The starting design, an 88-residue minibinder, was modelled with its helix and part of its sheet against the 4a-hydroxytetrahydrobiopterin dehydratase of Komagataella phaffii. All structures and binding outcomes described here were computed, and none was measured in an assay.

Target sequence: MKLTPSQLRTLPQALPKWKIIDNQLHRTLKFQSFEDTWGFLTKLAMRSHLMKHHPKIINCYTDVDIYLTTHDENGITELDTRLAKRIDKYVAE

Starting design: EEEEVEEEEVEGEGGVIIRVKAEYDSKSSKLRITLELSEDDLDKVKDEFVKVSMKMVMKMLRRFKVKSIKLVFDLDGEPFTIKMELER

Modelled complex:
């Protein structure tokens, strides 16, 4: 389920808060509080489990870095973009 | 060096039972939060999960110095974890 070339070309407009680096989607987050960070990470964990698709997460207190890729496909797939959109929703909540 | 354990069972909306267990290890300053559900639909209960787990985490943070937290979901007999670091 790799993205088509057309999907890849429009990806920056569809996910403007994400960068494409080394065949991965990357977003850096800084939350205003530990409470916000906990709520976000908890919701992300549950969604990742439901989707059977797990991001790479690097966290220190209120700082979070998230990387999305599909290793079996060696690139970005629709699972990655779906999870990225869900993550953006959780950040806005 | 003490191991501290706190457990709580909370009934959420729709009769869903959420069990939360907190285990603190003073040697490592690590907190383990284990969440168990009586419901398989995680999307349905996600907000209650956040609320219940946050309450327990804040309770433990007021009592102990915590360097990291391991959040464990015990789902379908396969534990799933996220680790959160609290110090730089």
């Amino acid at each position: 389920m790799k993205l088509t070339p057309s999907q890849l070309r429009t990806l920056p407009q569809a996910l403007p808060k994400w960068k494409i680096i080394d065949n991965q989607l990357h977003r850096t987050l800084k939350f205003q509080s530990f409470e916000d960070t906990w709520g976000f990470l908890t919701k992300l964990a549950m969604r990742s489990h439901l989707m059977k698709h797990h991001p790479k997460i690097i966290n220190c207190y209120t700082d979070v870095d998230i990387y999305l890729t599909t290793h079996d496909e060696n690139g970005i797939t629709e699972l990655d973009t779906r999870l990225a959109k869900r993550i953006d929703k959780y950040v806005a909540e | 060096e003490e191991e501290e354990v706190e457990e709580e069972e909370v009934e959420g909306e729709g009769g869903v039972i959420i069990r939360v267990k907190a285990e603190y290890d003073s040697k490592s300053s690590k907190l383990r939060i284990t969440l168990e559900l009586s419901e398989d639909d995680l999307d349905k209960v996600k907000d209650e999960f956040v609320k219940v787990s946050m309450k327990m985490v804040m309770k433990m943070l007021r009592r102990f110095k915590v360097k990291s937290i391991k959040l464990v979901f015990d789902l379908d007999g396969e534990p799933f974890t996220i680790k959160m670091e609290l110090e730089r």

The binder's helix and its fourth and fifth strands covered a largely nonpolar helical face of the target, including Phe34, Trp38, Ala45 and Met46. Binder Asp43 formed a salt bridge with target Arg47, and the backbone of binder Glu85 hydrogen-bonded to target Asn59 and Tyr61.

## Variant 1: position 73

Changing phenylalanine 73 to alanine greatly improved predicted binding. The ring, on the fourth strand, had rested against target Ala45 and Met46, whereas alanine made no steady contact. Binder Val50 and Phe80 now reached target Met46, and Leu75 gained a backbone hydrogen bond to target His49, although Ser53 lost its bond to target Trp38. The ring may have crowded the interface, keeping its neighbours from settling. This variant became the running best.

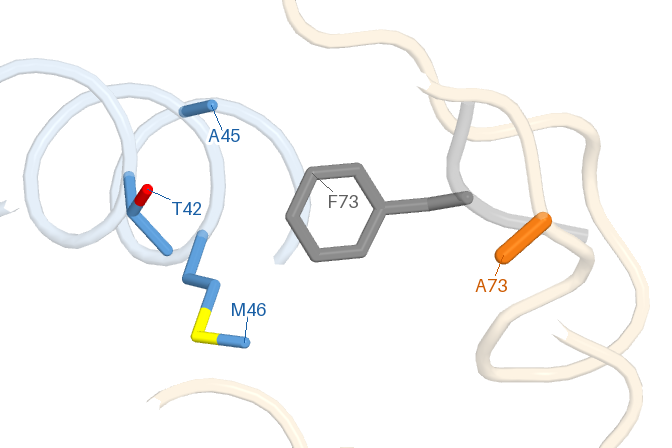
Phenylalanine 73 to alanine near target Thr42, Ala45 and Met46, with the old side chain gray, the new one orange and target residues blue. Throughout, dashed lines are the polar contacts of just the one model drawn; the description keeps to bonds found in a majority of the models.

## Variant 2: positions 50, 71, 82 and 83

Valine 50 to alanine, leucine 71 to glutamine, isoleucine 82 to threonine and lysine 83 to methionine were together predicted to be severely damaging. The complex could not be modelled with confidence. Val50 had touched target Met46, Leu71 and Ile82 had covered target Trp38, and Lys83 had only grazed target Leu41. Smaller or more polar side chains probably weakened this hydrophobic layer.

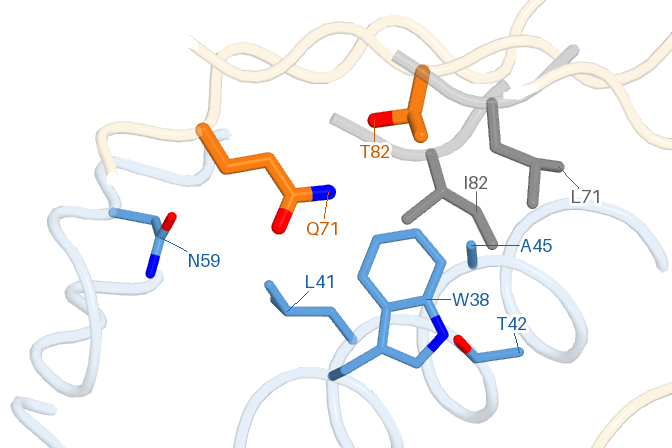
Isoleucine 82 to threonine and leucine 71 to glutamine, overlaid on the earlier pose near target Trp38, Leu41 and Thr42.

## Variant 3: position 86

With leucine 86 changed to tyrosine, predicted binding was sharply reduced. This loop leucine had brushed target Cys60 and Tyr61. Tyrosine packed against target Phe34 and Tyr61, but the binder shifted and Leu75 lost its bond to target His49. Accommodating the ring may have cost more than its contacts returned.

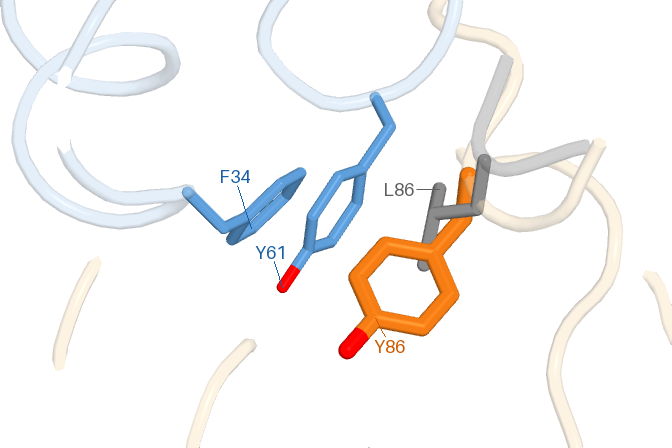
Leucine 86 to tyrosine beside target Phe34 and Tyr61.

## Variant 4: position 85

Glutamate 85 to proline was predicted to be highly damaging. On the fifth strand, the backbone bond to target Tyr61 survived, but the one to target Asn59 disappeared and the pose moved. Proline has no amide hydrogen to donate and restricts the backbone, which probably disturbed pairing with the target's strand.

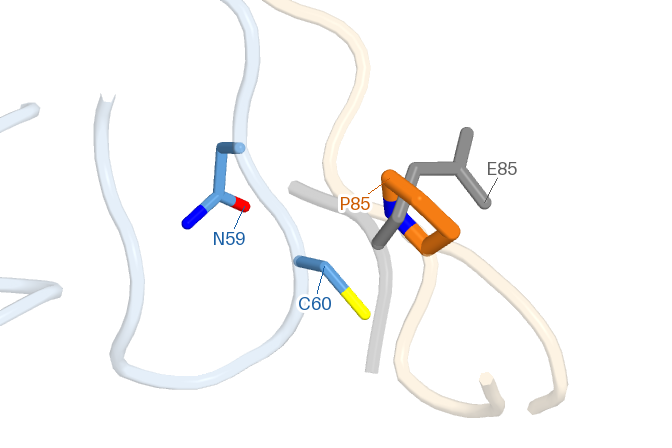
Glutamate 85 to proline beside target Asn59 and Cys60.

## Variant 5: position 86

Changing leucine 86 to asparagine reduced predicted binding. Asparagine lay against target Phe34, where leucine had lightly touched target Cys60 and Tyr61. An amide is a poor partner for a nonpolar ring, but the contacts do not clearly explain why both replacements fared worse than leucine.

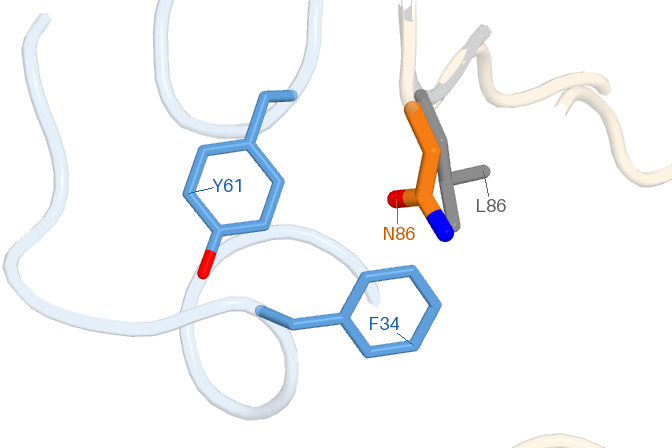
Leucine 86 to asparagine near target Phe34 and Tyr61.

## Variant 6: position 69

Predicted binding was greatly reduced by changing isoleucine 69 to alanine. No reliable placement of the binder emerged. From the fourth strand, isoleucine had contacted both Phe34 and Trp38 of the target, and a methyl group was probably too small to fill that space.

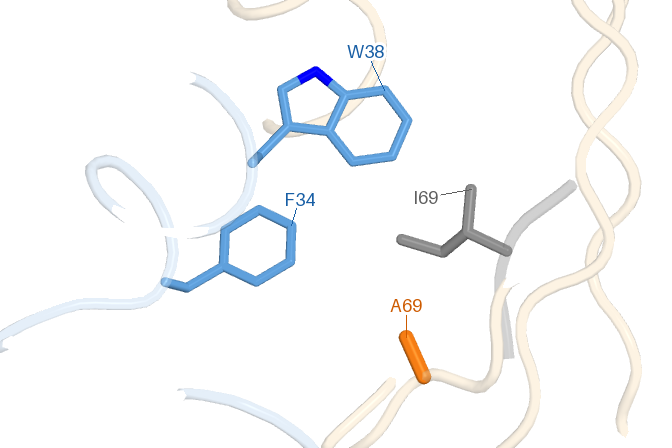
Isoleucine 69 to alanine, overlaid on the earlier pose beside target Phe34 and Trp38.

## Variant 7: positions 61, 69, 75 and 76

Combining leucine 61 to phenylalanine, isoleucine 69 to tryptophan, leucine 75 to histidine and aspartate 76 to threonine was predicted to be very damaging. Phe61 kept the contact with target Phe34, while Trp69 exchanged target Trp38 for Tyr61. His75 left target His49 and hydrogen-bonded to target His54, and Thr76 made no lasting contact. The binder shifted, perhaps to accommodate the larger rings, though no single change could be blamed.

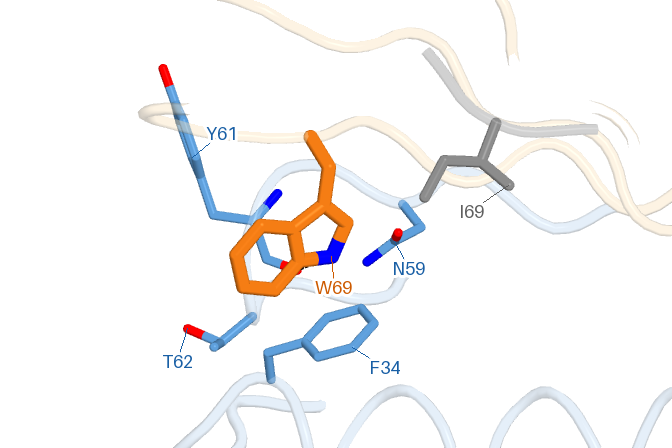
Isoleucine 69 to tryptophan near target Phe34 and Tyr61, with the old binder overlaid on the new pose.

## Variant 8: position 75

Leucine 75 to glutamine strongly reduced predicted binding. On the fourth strand, leucine had packed against target His49 and bonded to it through the backbone. Glutamine gave up both for a hydrogen bond and packing with target His54. The new polar contact apparently could not replace leucine's fit against the target helix.

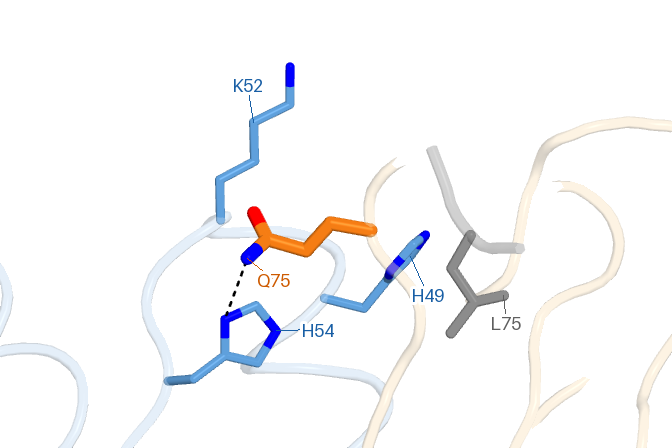
Leucine 75 to glutamine near target His49, Lys52 and His54, with the old binder overlaid on the new pose.

## Variant 9: positions 71, 76, 84 and 85

Leucine 71 to isoleucine, aspartate 76 to glutamate, methionine 84 to valine and glutamate 85 to glutamine together left predicted binding much reduced. Ile71 still met target Trp38, and Glu76 merely skimmed target His54. Met84 had spanned target Phe34, Thr37, Trp38, Leu41 and Tyr61, but valine reached only Trp38, and the backbone bonds at binder position 85 vanished. The fifth strand seemed to have lost much of its hold.

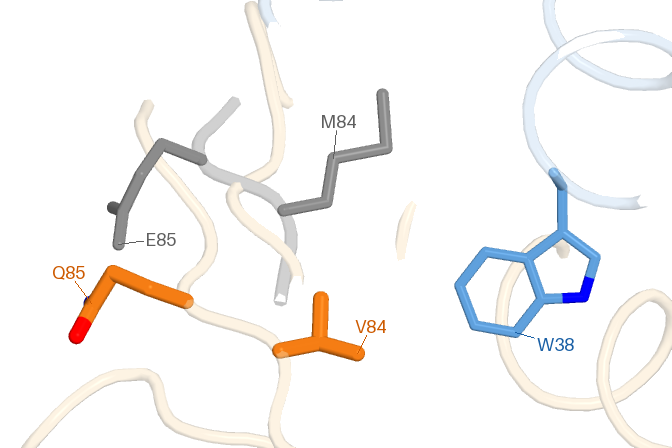
Methionine 84 to valine and glutamate 85 to glutamine near target Trp38, with the old binder overlaid on the new pose.

## Variant 10: positions 53, 57, 85 and 86

When serine 53 to lysine, valine 57 to methionine, glutamate 85 to histidine and leucine 86 to aspartate were combined, predicted binding was drastically reduced. The binder's position became uncertain. On its helix, Ser53 had grazed target Trp38, and Val57 had packed against that ring and target Phe34. Longer side chains there, or new charges near the rings, may have disrupted the fit.

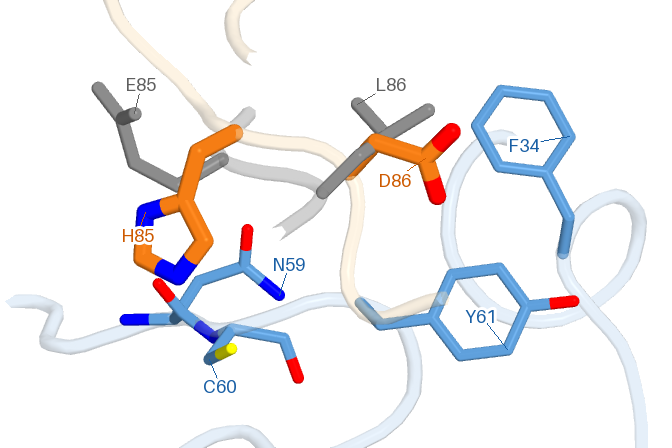
Glutamate 85 to histidine and leucine 86 to aspartate, overlaid on the earlier pose near target Phe34, Asn59 and Tyr61.

## Variant 11: positions 58, 69, 71 and 82

Methionine 58 to isoleucine, isoleucine 69 to leucine, leucine 71 to tyrosine and isoleucine 82 to valine were jointly predicted to be severely damaging. No dependable complex resulted. Met58 had lain against target Phe34 and Glu35, and the other three against target Trp38. The replacements were largely hydrophobic, suggesting that size and branching also mattered here.

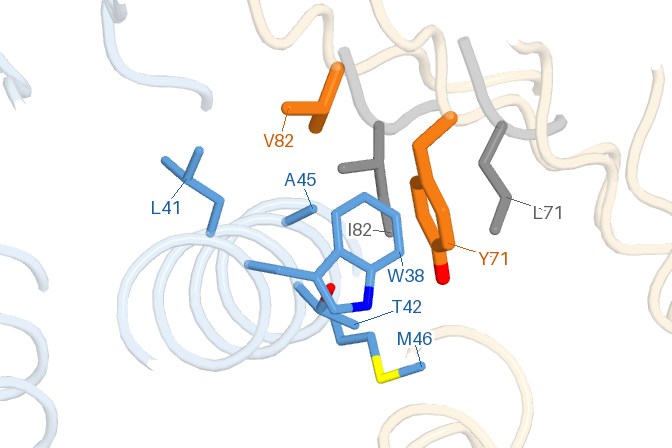
Leucine 71 to tyrosine and isoleucine 82 to valine near target Trp38, Leu41 and Thr42.

## Variant 12: position 84

Changing methionine 84 to glutamine greatly reduced predicted binding. Glutamine still reached target Phe34, Trp38 and Leu41 and hydrogen-bonded to the backbone of target Tyr61, but no longer packed on that residue or target Thr37. Since the side chains are similar in length, the likely cost was burying a polar amide in a hydrophobic pocket.

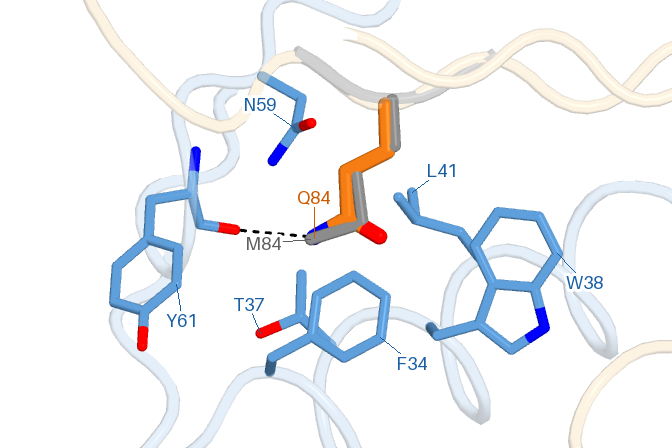
Methionine 84 to glutamine among target Phe34, Trp38, Leu41 and Tyr61.

## Variant 13: positions 36, 42, 80 and 87

Glutamate 36 to alanine, leucine 42 to valine, phenylalanine 80 to tyrosine and glutamate 87 to serine were together predicted to be advantageous. Val42, on the helix, kept target Met46 and traded target His49 for Leu50. Tyr80, on the fifth strand, kept target Ala45 and His49 and traded Met46 for His54, a more polar neighbour that may suit tyrosine. Ala36 and Ser87 made no steady contact.

Elsewhere, binder Ile33 gained target Trp38, and binder Leu35 and Leu37 gained target Met46, while Leu75 lost its backbone bond to target His49. The benefit could not be assigned to one change, and all four were carried into the new running best.

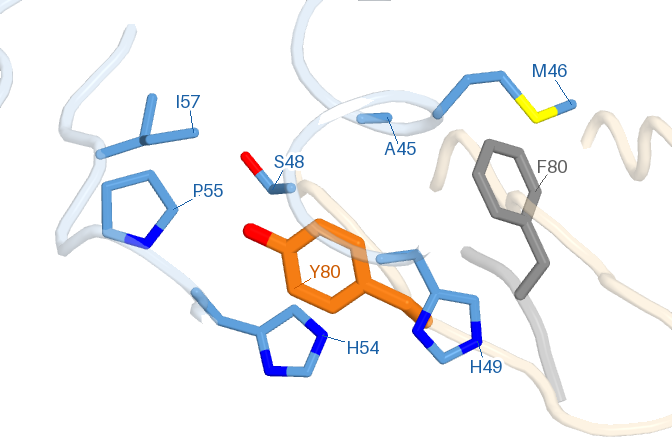
Phenylalanine 80 to tyrosine near target Ala45, His49 and His54.

## Variant 14: positions 37, 43, 49 and 75

Predicted binding was reduced by leucine 37 to asparagine, aspartate 43 to asparagine, phenylalanine 49 to leucine and leucine 75 to isoleucine. Asn37 and Ile75 lost contact with target Met46, Leu49 lost target Thr42, and neutral Asn43 could not keep the salt bridge to target Arg47. Thinner packing and lost charge pairing may both have contributed.

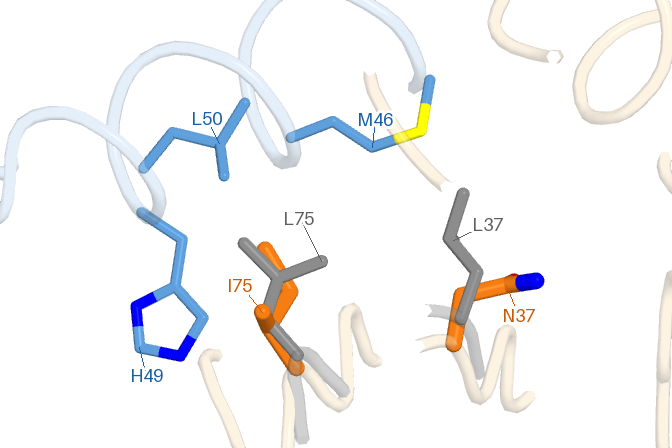
Leucine 75 to isoleucine and leucine 37 to asparagine near target Met46, His49 and Leu50.

## Variant 15: positions 37, 50, 80 and 84

The combination of leucine 37 to methionine, valine 50 to glycine, tyrosine 80 to threonine and methionine 84 to serine was predicted to be highly damaging. Met37 retained target Met46. Gly50 and Thr80 gained hydrogen bonds to target Thr42 and His49 but lost packing on target Lys43 and Ala45, respectively. Ser84 fell short of target Phe34, Trp38 and Leu41. The shortened side chains probably left gaps that hydrogen bonds could not offset.

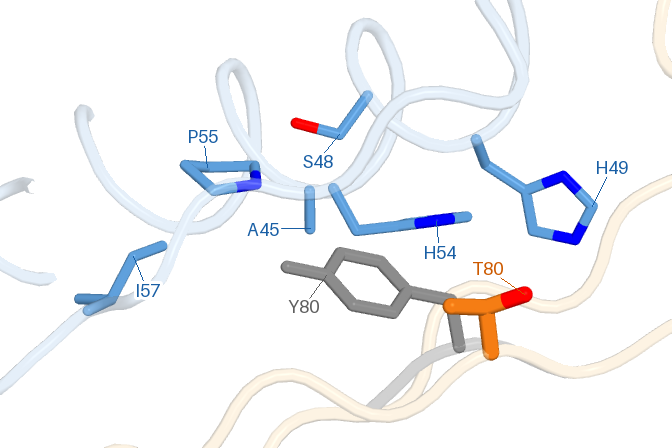
Tyrosine 80 to threonine near target Ala45, His49 and His54.

## Variant 16: positions 39, 46, 54 and 85

Glutamate 39 to lysine, lysine 46 to leucine, methionine 54 to glutamine and glutamate 85 to tyrosine sharply reduced predicted binding. The first two changes removed salt bridges from the binder's helix to target Lys52 and Glu93, respectively. Gln54 stayed against target Trp38 and bonded to the backbone of target Glu35, while Tyr85 preserved the backbone pairing. The lost bridges were a plausible cause, as was the amide beside Trp38.

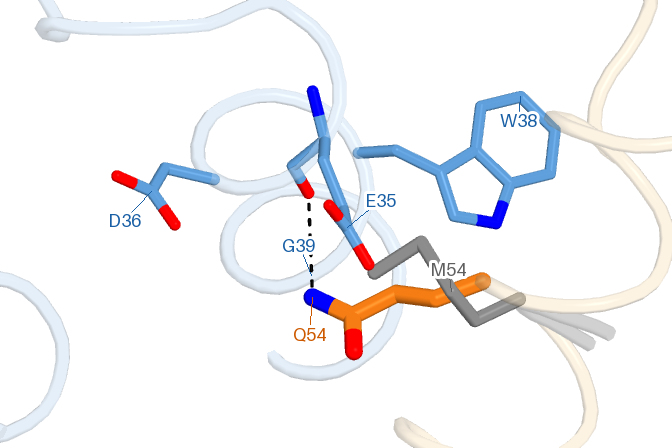
Methionine 54 to glutamine near target Glu35, Trp38 and Gly39.

## Variant 17: positions 35, 46, 57 and 85

With leucine 35 to histidine, lysine 46 to isoleucine, valine 57 to tyrosine and glutamate 85 to tyrosine, predicted binding was heavily reduced. The binder could not be placed reliably. Leu35 had covered target Met46, Lys46 had paired with target Glu93, and Val57 had fitted against target Phe34 and Trp38. Added polarity, lost charge and crowding were all possible causes.

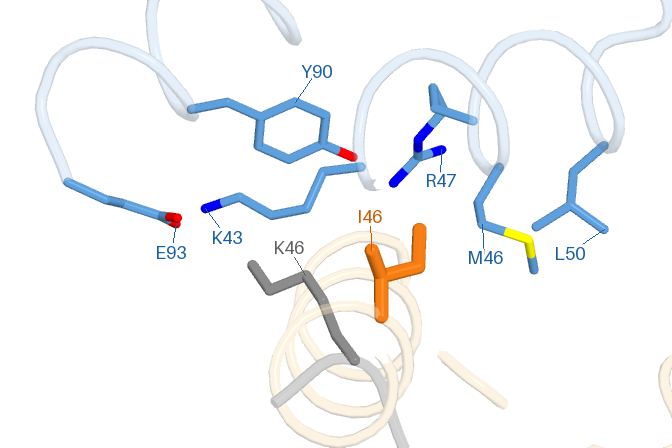
Lysine 46 to isoleucine near target Lys43, Met46 and Glu93.

## Variant 18: position 46

On its own, lysine 46 to leucine was predicted to be strongly damaging. Leucine still packed against target Lys43 but could not form the salt bridge to target Glu93. Binder Glu39 also lost its bridge to target Lys52, which paired with binder Asp76 instead. The positive charge probably helped to position this end of the binder's helix.

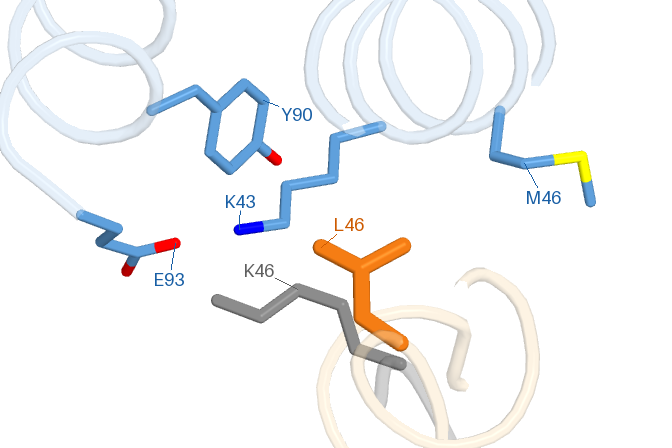
Lysine 46 to leucine near target Lys43, Tyr90 and Glu93.

## What the target favoured

Variant 13 was the best design overall, with a confidently modelled interface and predicted binding greatly improved over the start. It carried Ala36, Val42, Ala73, Tyr80 and Ser87.

Final design: EEEEVEEEEVEGEGGVIIRVKAEYDSKSSKLRITLALSEDDVDKVKDEFVKVSMKMVMKMLRRFKVKSIKLVADLDGEPYTIKMELSR

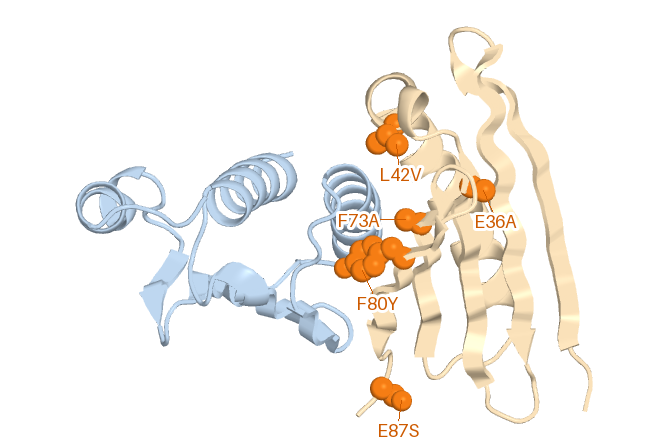
The final complex, with the target pale blue, the binder pale orange and side chains differing from the start as orange spheres.

The predictions favoured closely fitted nonpolar side chains around target Phe34 and Trp38, especially binder Ile69 and Met84, supported by Val57, Met58 and Leu71. Near target Ala45, Met46 and His49, they favoured a small residue at binder position 73 and leucine at 75, with Val42 and Tyr80 supported only as part of a group. At the edges, they favoured a positive binder Lys46 opposite target Glu93, leucine at 86, and a backbone at 85 able to pair with target Asn59 and Tyr61. Acidic binder Glu39 and Asp43 complemented target Lys52 and Arg47, though neither was tested alone.

The changes to avoid, on these predictions, were a bulky ring at binder position 73, proline at 85, shrinking 69, removing the charge at 46, and trading nonpolar packing at 75 or 84 for a hydrogen bond.